The target is 2-hydroxy-3-oxopropionate reductase from Pseudomonadota.

Target sequence: MGPHGAGQLAKLANQMIVGITIGAVAEALLLAERGGADPAKVREALRGGFADSRILEVHGQRMVERDFAKRAAITVQIKDLRNALTTGAELGFDAPITQLFEQLYRSAADHGWADADHAGLWLELARRNGMK

Starting nanobody, numbered sequentially along the chain: QVQLVESGGGLVQAEGSLRLSCLVSGDIFELAALGWYRQAPGKQREFVARIVSDRNTNYADSVRGRFTISKDNSKKTLYLQMGSLQPEDTAVYYCRLGLIKSYWGQGTQVTVSS

Here is the predicted structure of the unmutated complex.
């Protein structure tokens, strides 16, 4: 099994999927809102389909309500994704999606949202698109 | 550095109307969730209404249809239009701004006499 146990690898996979899915949900809801849709109704319409997830349910609700009070900080998300990238490098594995999202979360922290909930990646994506 | 100042409270007769205002300083007004809460003597503070955008508002059941929340981004002012007021609406009304942290105003008293 190499120098990393199966439990540690499962945790890294979880953190990659959580961090990436938060960004996917945020970007999709922002795009829909830019186009004139109500993000709350879009979120509801996606539930039960292939785009549905625990992240759409929980973190998507935080985005719709713009409630980014800390439950799991962006700084923690950065650390978790960086751990995944470090482990990937040790295994000779290229994780371009994880690399992109680590950079996005870091950008969010640089713009003052380090202590926001990790659903607050939404704020960085909104900033990049001039949404106020 | 975010400051919230409520105004517009006062004494009003039952079935009357009142408009509360909340002037917000700071640069996150347009992005934040804005809301009104109220607290009657001896009771817990309770939610009244929240606005994120013109298309994203929520109301407590006890005020739905009687109260309207709105905002003016250019004036950085949040409003609560209160109609069909009843004595049970008597409370201190607080303005709230939330995004990452919650910020609260000092409150404005609304008293509804019978």
């Amino acid at each position: 099994m190499g120098p990393h146990g199966a439990g540690q690898l499962a945790k890294l996979a979880n953190q990659m999927i959580v961090g990436i899915t938060i960004g996917a949900v945020a970007e999709a809801l922002l795009l829909a809102e830019r186009g004139g849709a109500d993000p709350a109704k879009v979120r509801e319409a996606l539930r039960g389909g292939f785009a549905d997830s625990r992240i759409l349910e929980v973190h998507g609700q935080r985005m719709v309500e713009r409630d980014f009070a800390k439950r799991a900080a962006i700084t923690v998300q950065i650390k978790d994704l960086r751990n995944a990238l470090t482990t990937g490098a040790e295994l000779g594995f290229d994780a371009p999606i994880t690399q992109l999202f680590e950079q996005l979360y870091r950008s969010a922290a640089d713009h003052g949202w380090a202590d926001a909930d990790h659903a607050g990646l939404w704020l960085e994506l909104a900033r990049r698109n001039g949404m106020k | 550095q975010v400051q919230l100042v409520e105004s517009g409270g006062g004494l009003v007769q039952a079935e009357g109307s009142l408009r509360l205002s909340c002037l917000v300083s700071g640069d996150i007004f347009e992005l934040a969730a804005l809301g009104w809460y109220r607290q009657a003597p001896g009771k817990q503070r309770e939610f009244v209404a929240r606005i994120v955008s013109d298309r994203n508002t929520n109301y407590a059941d006890s005020v739905r249809g009687r109260f309207t929340i709105s905002k003016d981004n250019s004036k950085k002012t949040l409003y609560l239009q209160m109609g069909s007021l009843q004595p049970e609406d008597t409370a201190v009304y607080y303005c709230r701004l939330g995004l990452i942290k919650s910020y609260w105003g000092q409150g404005t008293q609304v008293t509804v006499s019978s």

All structures and binding effects here are computed rather than measured, and may be mistaken.

## Candidate 1

Q: What happens when the binder changes from L to E at position 31 and from R to K at position 55?

A: The pair is predicted to impair binding severely. In the parent, L31 in CDR1 rests against the target's W122 and K132 and makes a backbone hydrogen bond to target R66, while R55 in CDR2 only grazes target D38. The candidate cannot be placed reliably on the target. A carboxylate may be a poor substitute for leucine beside an aromatic ring, though neither mutation is tested alone. The starting design remains the parent.

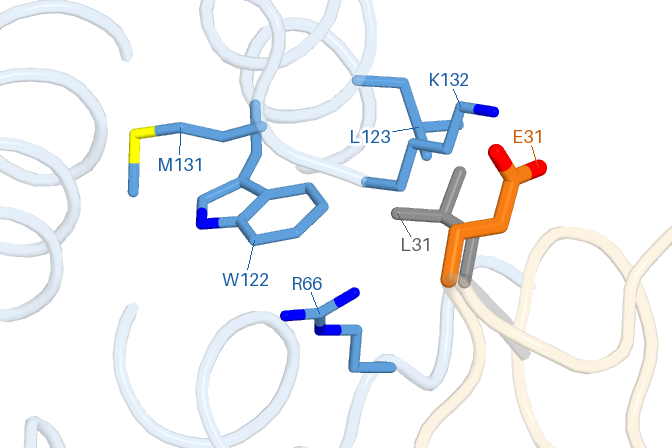
L to E at position 31, with the old side chain gray, the new one orange, and target residues including R66, W122 and K132 blue. Throughout, dashed lines are the polar contacts of just the one model drawn; only those that persist from model to model count as bonds in the text.

## Candidate 2

Q: What about S to T at position 53 with N to K at position 58, both in CDR2?

A: These mutations are predicted to improve binding. Neither old residue has a steady contact, whereas T53 brushes the target's E33 and R66, and K58 brushes its E65. The binder's unchanged R50 also gains a salt bridge to E65. Extra positive charge near this glutamate may help, but the two contributions cannot be separated. Both mutations are carried forward.

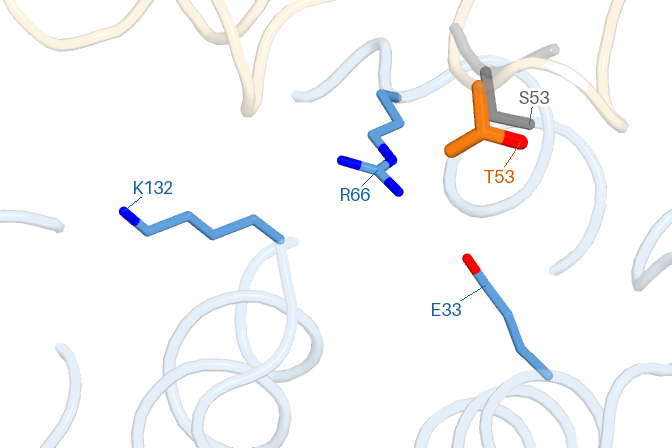
S to T at position 53, with target E33, R66 and K132.

## Candidate 3

Q: How does the binder fare with A to L at position 33 and K to H at position 58?

A: Predicted binding is greatly impaired. The parent's A33 in CDR1 lightly touches target E65 and R66, and its K58 lightly touches E65. The candidate has no dependable pose. Leucine may be too bulky here, and histidine gives up most of the positive charge near the glutamate. Neither is kept.

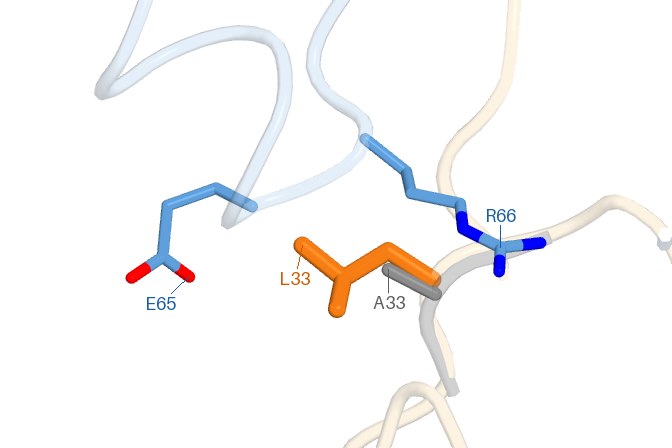
A to L at position 33, overlaid on the parent's pose beside target E65 and R66.

## Candidate 4

Q: What comes of shortening two side chains, E to D at position 30 and I to V at position 100?

A: Binding is predicted to improve, and this candidate becomes the parent. In CDR1, E30 lies against target K132; D30 keeps that contact and adds a salt bridge. In CDR3, I100 meets target A116, while V100 meets both A116 and W113. The binder's L99 now reaches W113 too. The smaller valine may let the loop settle against the tryptophan, although the gain could come from either mutation.

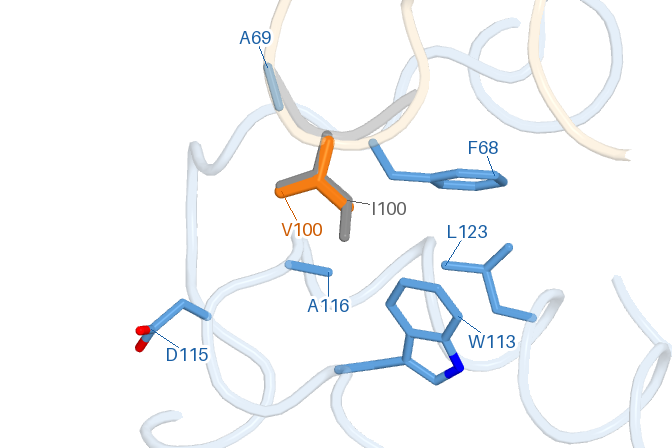
I to V at position 100, with target residues including F68, W113 and A116.

## Candidate 5

Q: What follows from L to P at position 31 and R to Q at position 50?

A: They are predicted to impair binding sharply, so the parent stays. Its L31 contacts target W122, L123 and K132. Proline retains only K132 and the backbone hydrogen bond to R66. In CDR2, neutral Q50 offers target E65 a hydrogen bond in place of a salt bridge. The binder's K58 picks up a bridge to E65, but D30 loses its bridge to K132, and L99 and V100 both leave target W113.

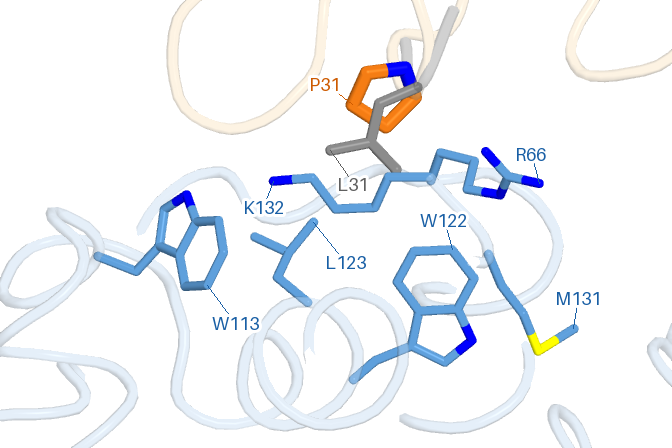
L to P at position 31, with target residues including W122, L123 and K132.

## Candidate 6

Q: What is the effect of D to S at position 30 with L to F at position 31?

A: This combination is predicted to impair binding. F31 keeps all of leucine's partners and adds target A126 and M131. However, S30 loses the salt bridge and most of the contact with target K132, and the binder's L99 and V100 come away from W113. The ring's wider reach apparently does not offset these losses. Both mutations are dropped.

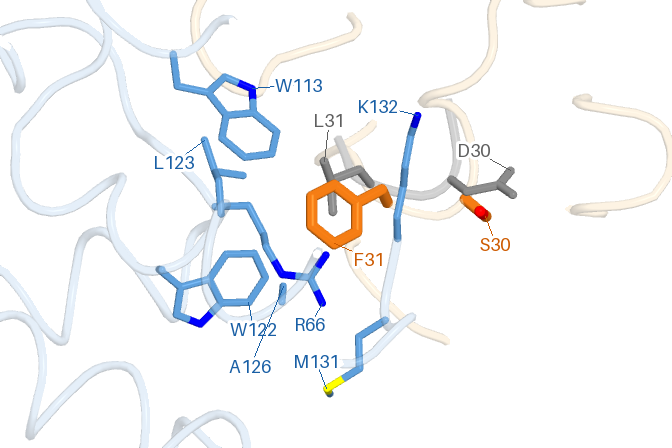
D to S at position 30 and L to F at position 31, with target residues including W122, A126, M131 and K132.

## Candidate 7

Q: What does G to S at position 98 do on its own?

A: It is predicted to improve binding, and S98 joins the parent. Glycine and serine at this CDR3 position both just skim target R66, so the contacts do not explain the gain. Serine allows the backbone less freedom and might steady the loop that carries L99 and V100.

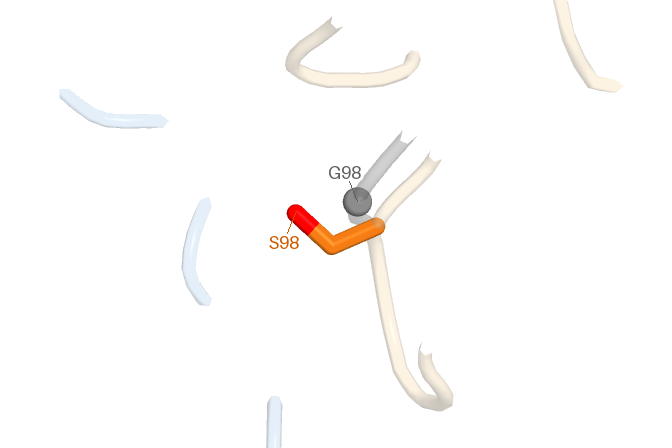
G to S at position 98, with no target residue near enough to be drawn.

## Candidate 8

Q: How do L to K at position 31 and R to Q at position 55 compare with the parent?

A: Together they are predicted to impair binding heavily and are discarded. K31 holds on to target R66 and K132 but loses W122 and L123, nonpolar partners that probably suit leucine better than a charged chain. The parent's R55 hydrogen bonds to the backbone of target G36 and lies against D38. The shorter, neutral glutamine keeps only a faint touch on D38.

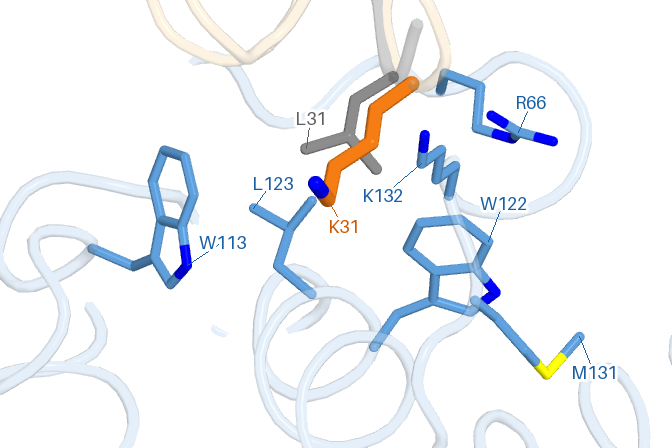
L to K at position 31, with target residues including R66, W122 and L123.

## Candidate 9

Q: What if L to F at position 31 is paired with V to T at position 52?

A: A large impairment of binding is predicted, and the parent is unchanged. Its L31 sits on target W122, L123 and K132, and its V52 in CDR2 presses against target E65 and R66. No trustworthy pose emerges for the candidate, so the cause could be added bulk at 31, added polarity at 52, or both.

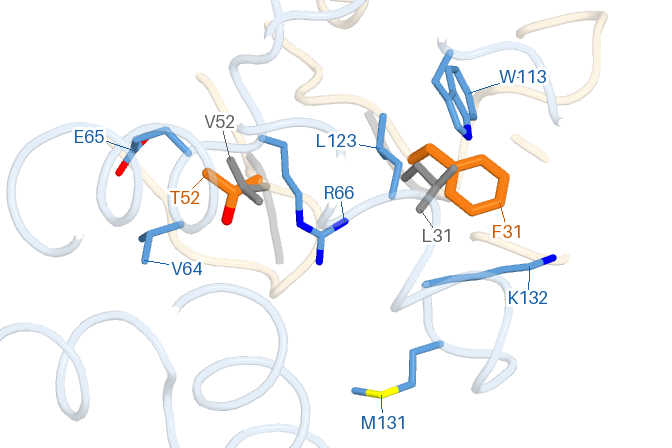
L to F at position 31 and V to T at position 52, overlaid on the parent's pose near target E65, R66 and L123.

## Candidate 10

Q: Where do R to F at position 55 and S to T at position 98 lead?

A: They are predicted to impair binding and are not retained. Phenylalanine has no side-chain hydrogen bond donor or positive charge, and F55 loses the bond to target G36 while hardly reaching D38. T98 grazes target R66 just as serine does. Elsewhere, the binder's L31 loses contact with target L123.

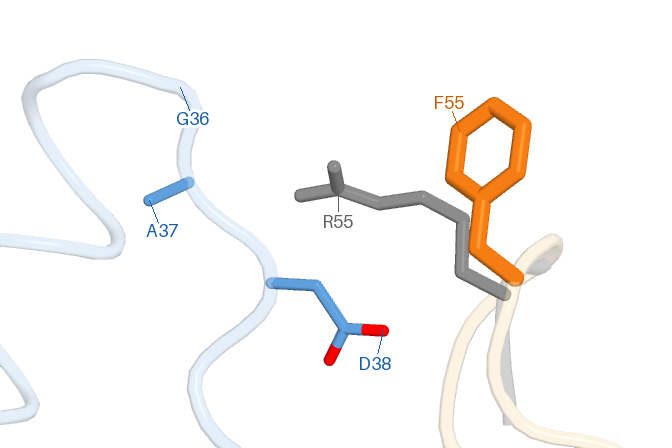
R to F at position 55, with target G36, A37 and D38.

## Candidate 11

Q: What happens on restoring two starting residues, S to G at position 98 and V to I at position 100?

A: The reversal is predicted to impair binding strongly, so S98 and V100 stay. The mutated positions keep their target partners: a light touch on R66 for 98, and W113 and A116 for 100. The losses lie elsewhere, as the binder's L99 leaves W113 and its R55 stops resting on D38. These CDR3 residues may therefore influence how the rest of the binder sits.

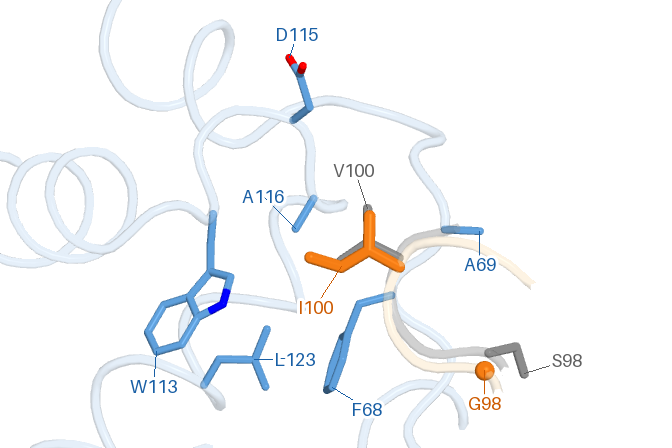
S to G at position 98 and V to I at position 100, with target residues including F68, W113 and A116.

## Candidate 12

Q: What about N to Y at position 56 with V to K at position 100?

A: Binding is predicted to be severely impaired, and neither is adopted. In the parent, N56 in CDR2 hydrogen bonds to the backbone of target V64, and V100 nestles against target W113 and A116. The candidate's placement is uncertain. Tyrosine may be too long to reproduce that bond, and lysine would bring charge to a nonpolar contact.

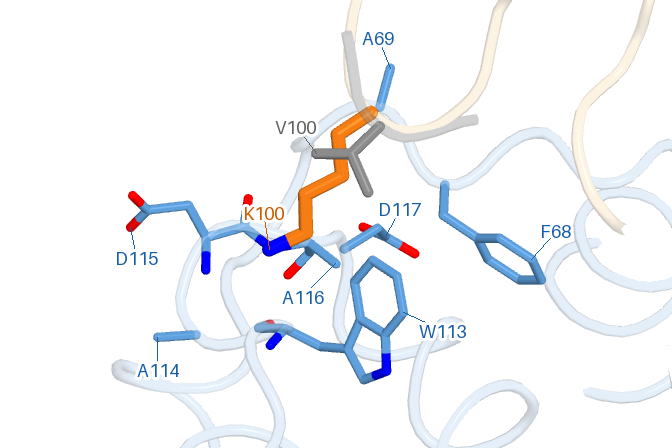
V to K at position 100, overlaid on the parent's pose near target W113, D115 and A116.

## Candidate 13

Q: What does V to T at position 52 do alone?

A: This single mutation is predicted to impair binding greatly. V52 lies against target E65 and R66, and with threonine no reliable pose remains. The side chains are similar in shape, with a hydroxyl replacing a methyl. Valine probably covers the nonpolar stems of those charged target residues, where a hydroxyl could lack a partner. The parent keeps V52.

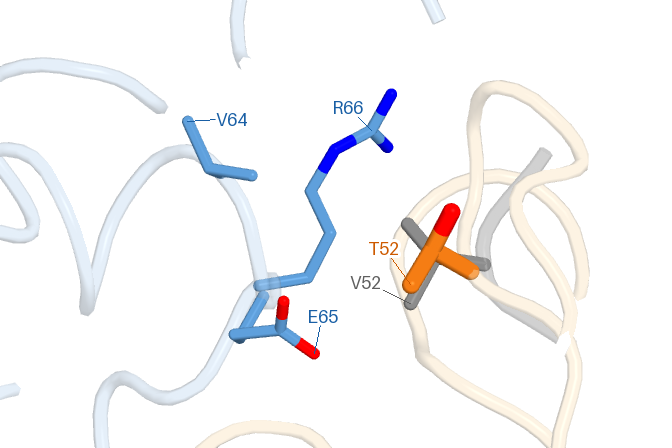
V to T at position 52, overlaid on the parent's pose with target V64, E65 and R66.

## Candidate 14

Q: How does the binder respond to L to I at position 31 and T to L at position 53?

A: The mutations are predicted to impair binding by a wide margin and are set aside. I31, branched nearer the backbone, keeps target R66 and K132 but loses W122 and L123. Where T53 only brushes R66, L53 lies against target E33, P39 and R66, and the binder's L99 also gains R66. Yet R55 loses its hold on target G36 and D38, and N56 its bond to V64, suggesting that the new packing displaces CDR2.

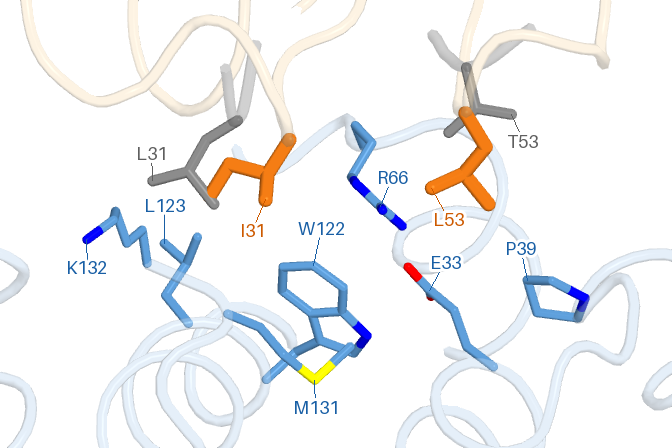
L to I at position 31 and T to L at position 53, with target residues including E33, P39, R66 and W122.

## Candidate 15

Q: What results from V to A at position 52 and R to S at position 55?

A: Predicted binding is badly impaired, leaving the parent in place. The candidate finds no convincing position on the target. Alanine is probably too small to replace valine against target E65 and R66, and serine too short to reach G36 and D38 as arginine does.

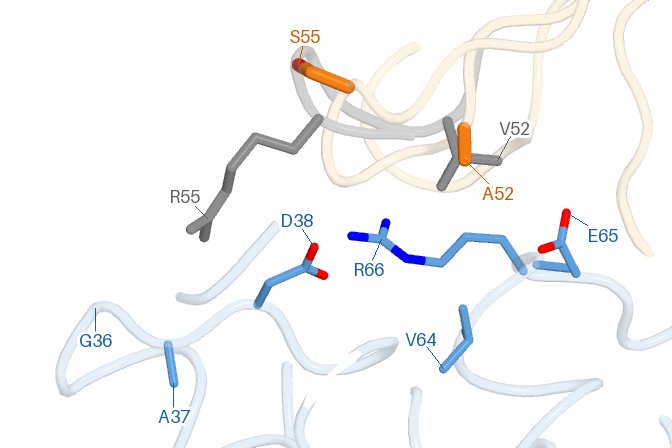
V to A at position 52 and R to S at position 55, overlaid on the parent's pose near target G36, D38, E65 and R66.

## Candidate 16

Q: What if CDR3 takes L to F at position 99 and V to G at position 100?

A: This is predicted to impair binding drastically, and neither mutation is kept. The parent's L99 forms a backbone-to-backbone hydrogen bond with target F68 and fits against F68, W113 and L123, while V100 covers W113 and A116. The candidate cannot be positioned with confidence. A rigid ring may not fit leucine's space, and glycine removes a packing side chain while loosening the loop.

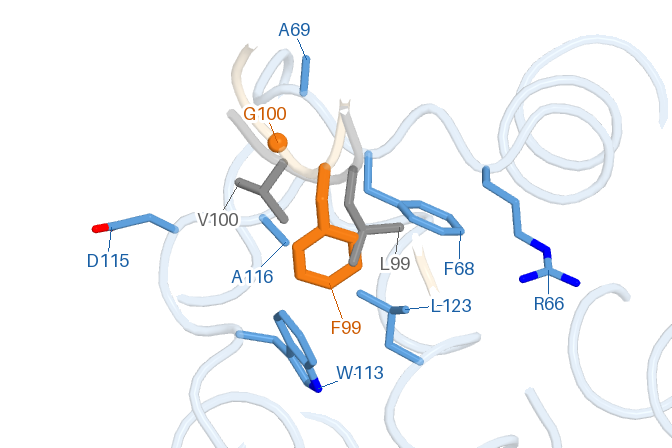
L to F at position 99 and V to G at position 100, overlaid on the parent's pose near target F68, W113, A116 and L123.

## Candidate 17

Q: What is the result of L to V at position 31 with R to K at position 50?

A: The pair is predicted to impair binding and is not carried forward. K50 preserves the salt bridge to target E65. V31 retains target R66, W122 and K132 but no longer reaches L123. Valine's shorter reach is a plausible cause, though an effect of lysine cannot be excluded.

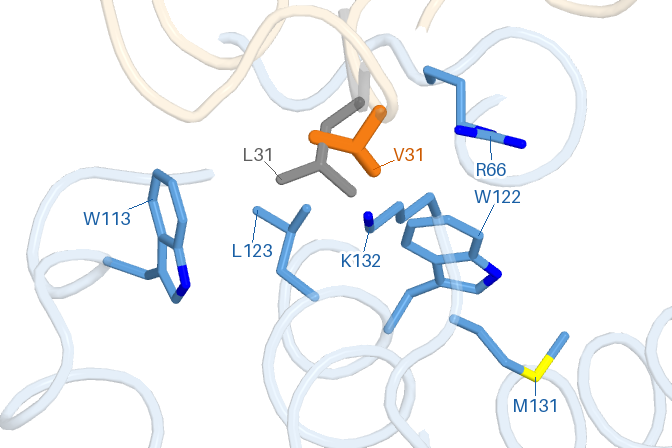
L to V at position 31, with target residues including W122, L123 and K132.

## Candidate 18

Q: What do two aromatic mutations do, L to F at position 31 and V to F at position 52?

A: They are predicted to impair binding severely, and the parent stands. Its L31 contacts target W122, L123 and K132, and its V52 contacts E65 and R66, but the candidate yields no credible pose. Since F31 still docks in candidate 6, crowding at position 52 is the likelier explanation.

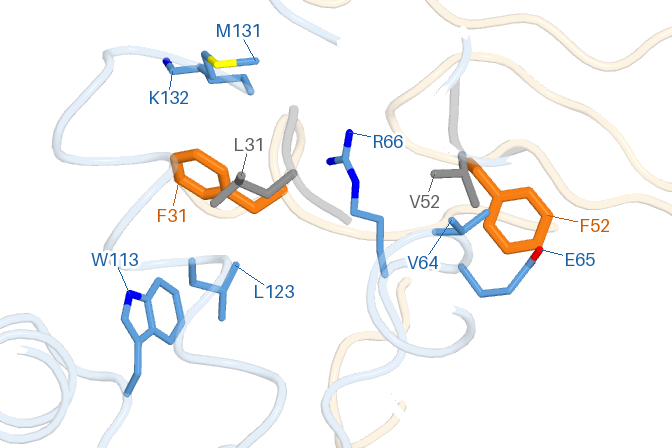
L to F at position 31 and V to F at position 52, overlaid on the parent's pose near target E65, R66 and L123.

## The final design

Candidate 7 is the best overall, with a confidently modelled interface and predicted binding far better than the starting design's. It carries E to D at position 30, S to T at position 53, N to K at position 58, G to S at position 98 and I to V at position 100.

Final sequence: QVQLVESGGGLVQAEGSLRLSCLVSGDIFDLAALGWYRQAPGKQREFVARIVTDRNTKYADSVRGRFTISKDNSKKTLYLQMGSLQPEDTAVYYCRLSLVKSYWGQGTQVTVSS

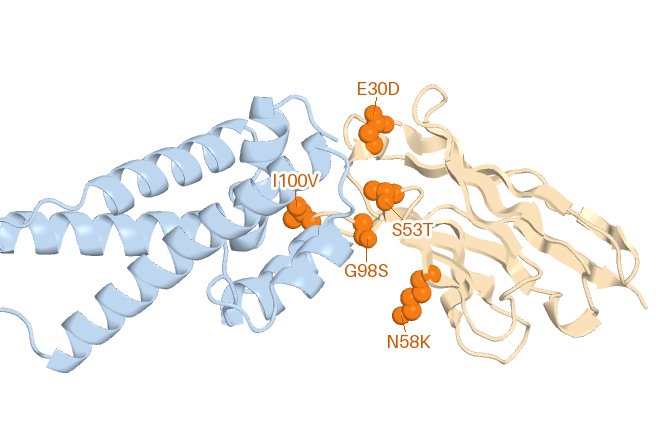
The whole final complex, with the target pale blue, the binder pale orange, and side chains that differ from the start as orange spheres.

## What the target wants

The predictions favor closely sized nonpolar side chains at four binder positions: L31 against target W122, L123 and K132; V52 against E65 and R66; L99 against F68, W113 and L123; and V100 against W113 and A116. The backbones of L31 and L99 add hydrogen bonds to target R66 and F68.

Around these, they favor a positive residue at 50 for target E65, arginine at 55 for G36 and D38, and asparagine at 56 for the V64 backbone. The binder's D30 lies against target K132, although their salt bridge is absent from the final model. Serine at 98 is preferred to glycine despite scarcely meeting the target.

The clearest thing to avoid is replacing V52, where even threonine alone is predicted to be very costly. Every candidate that replaces L31 or R55 also fares worse, though always with a second mutation, and the same caution applies to lysine or glycine at 100. Larger side chains that gain contacts are not favored when the existing CDR2 hydrogen bonds or the CDR3 contacts with target W113 are lost along the way.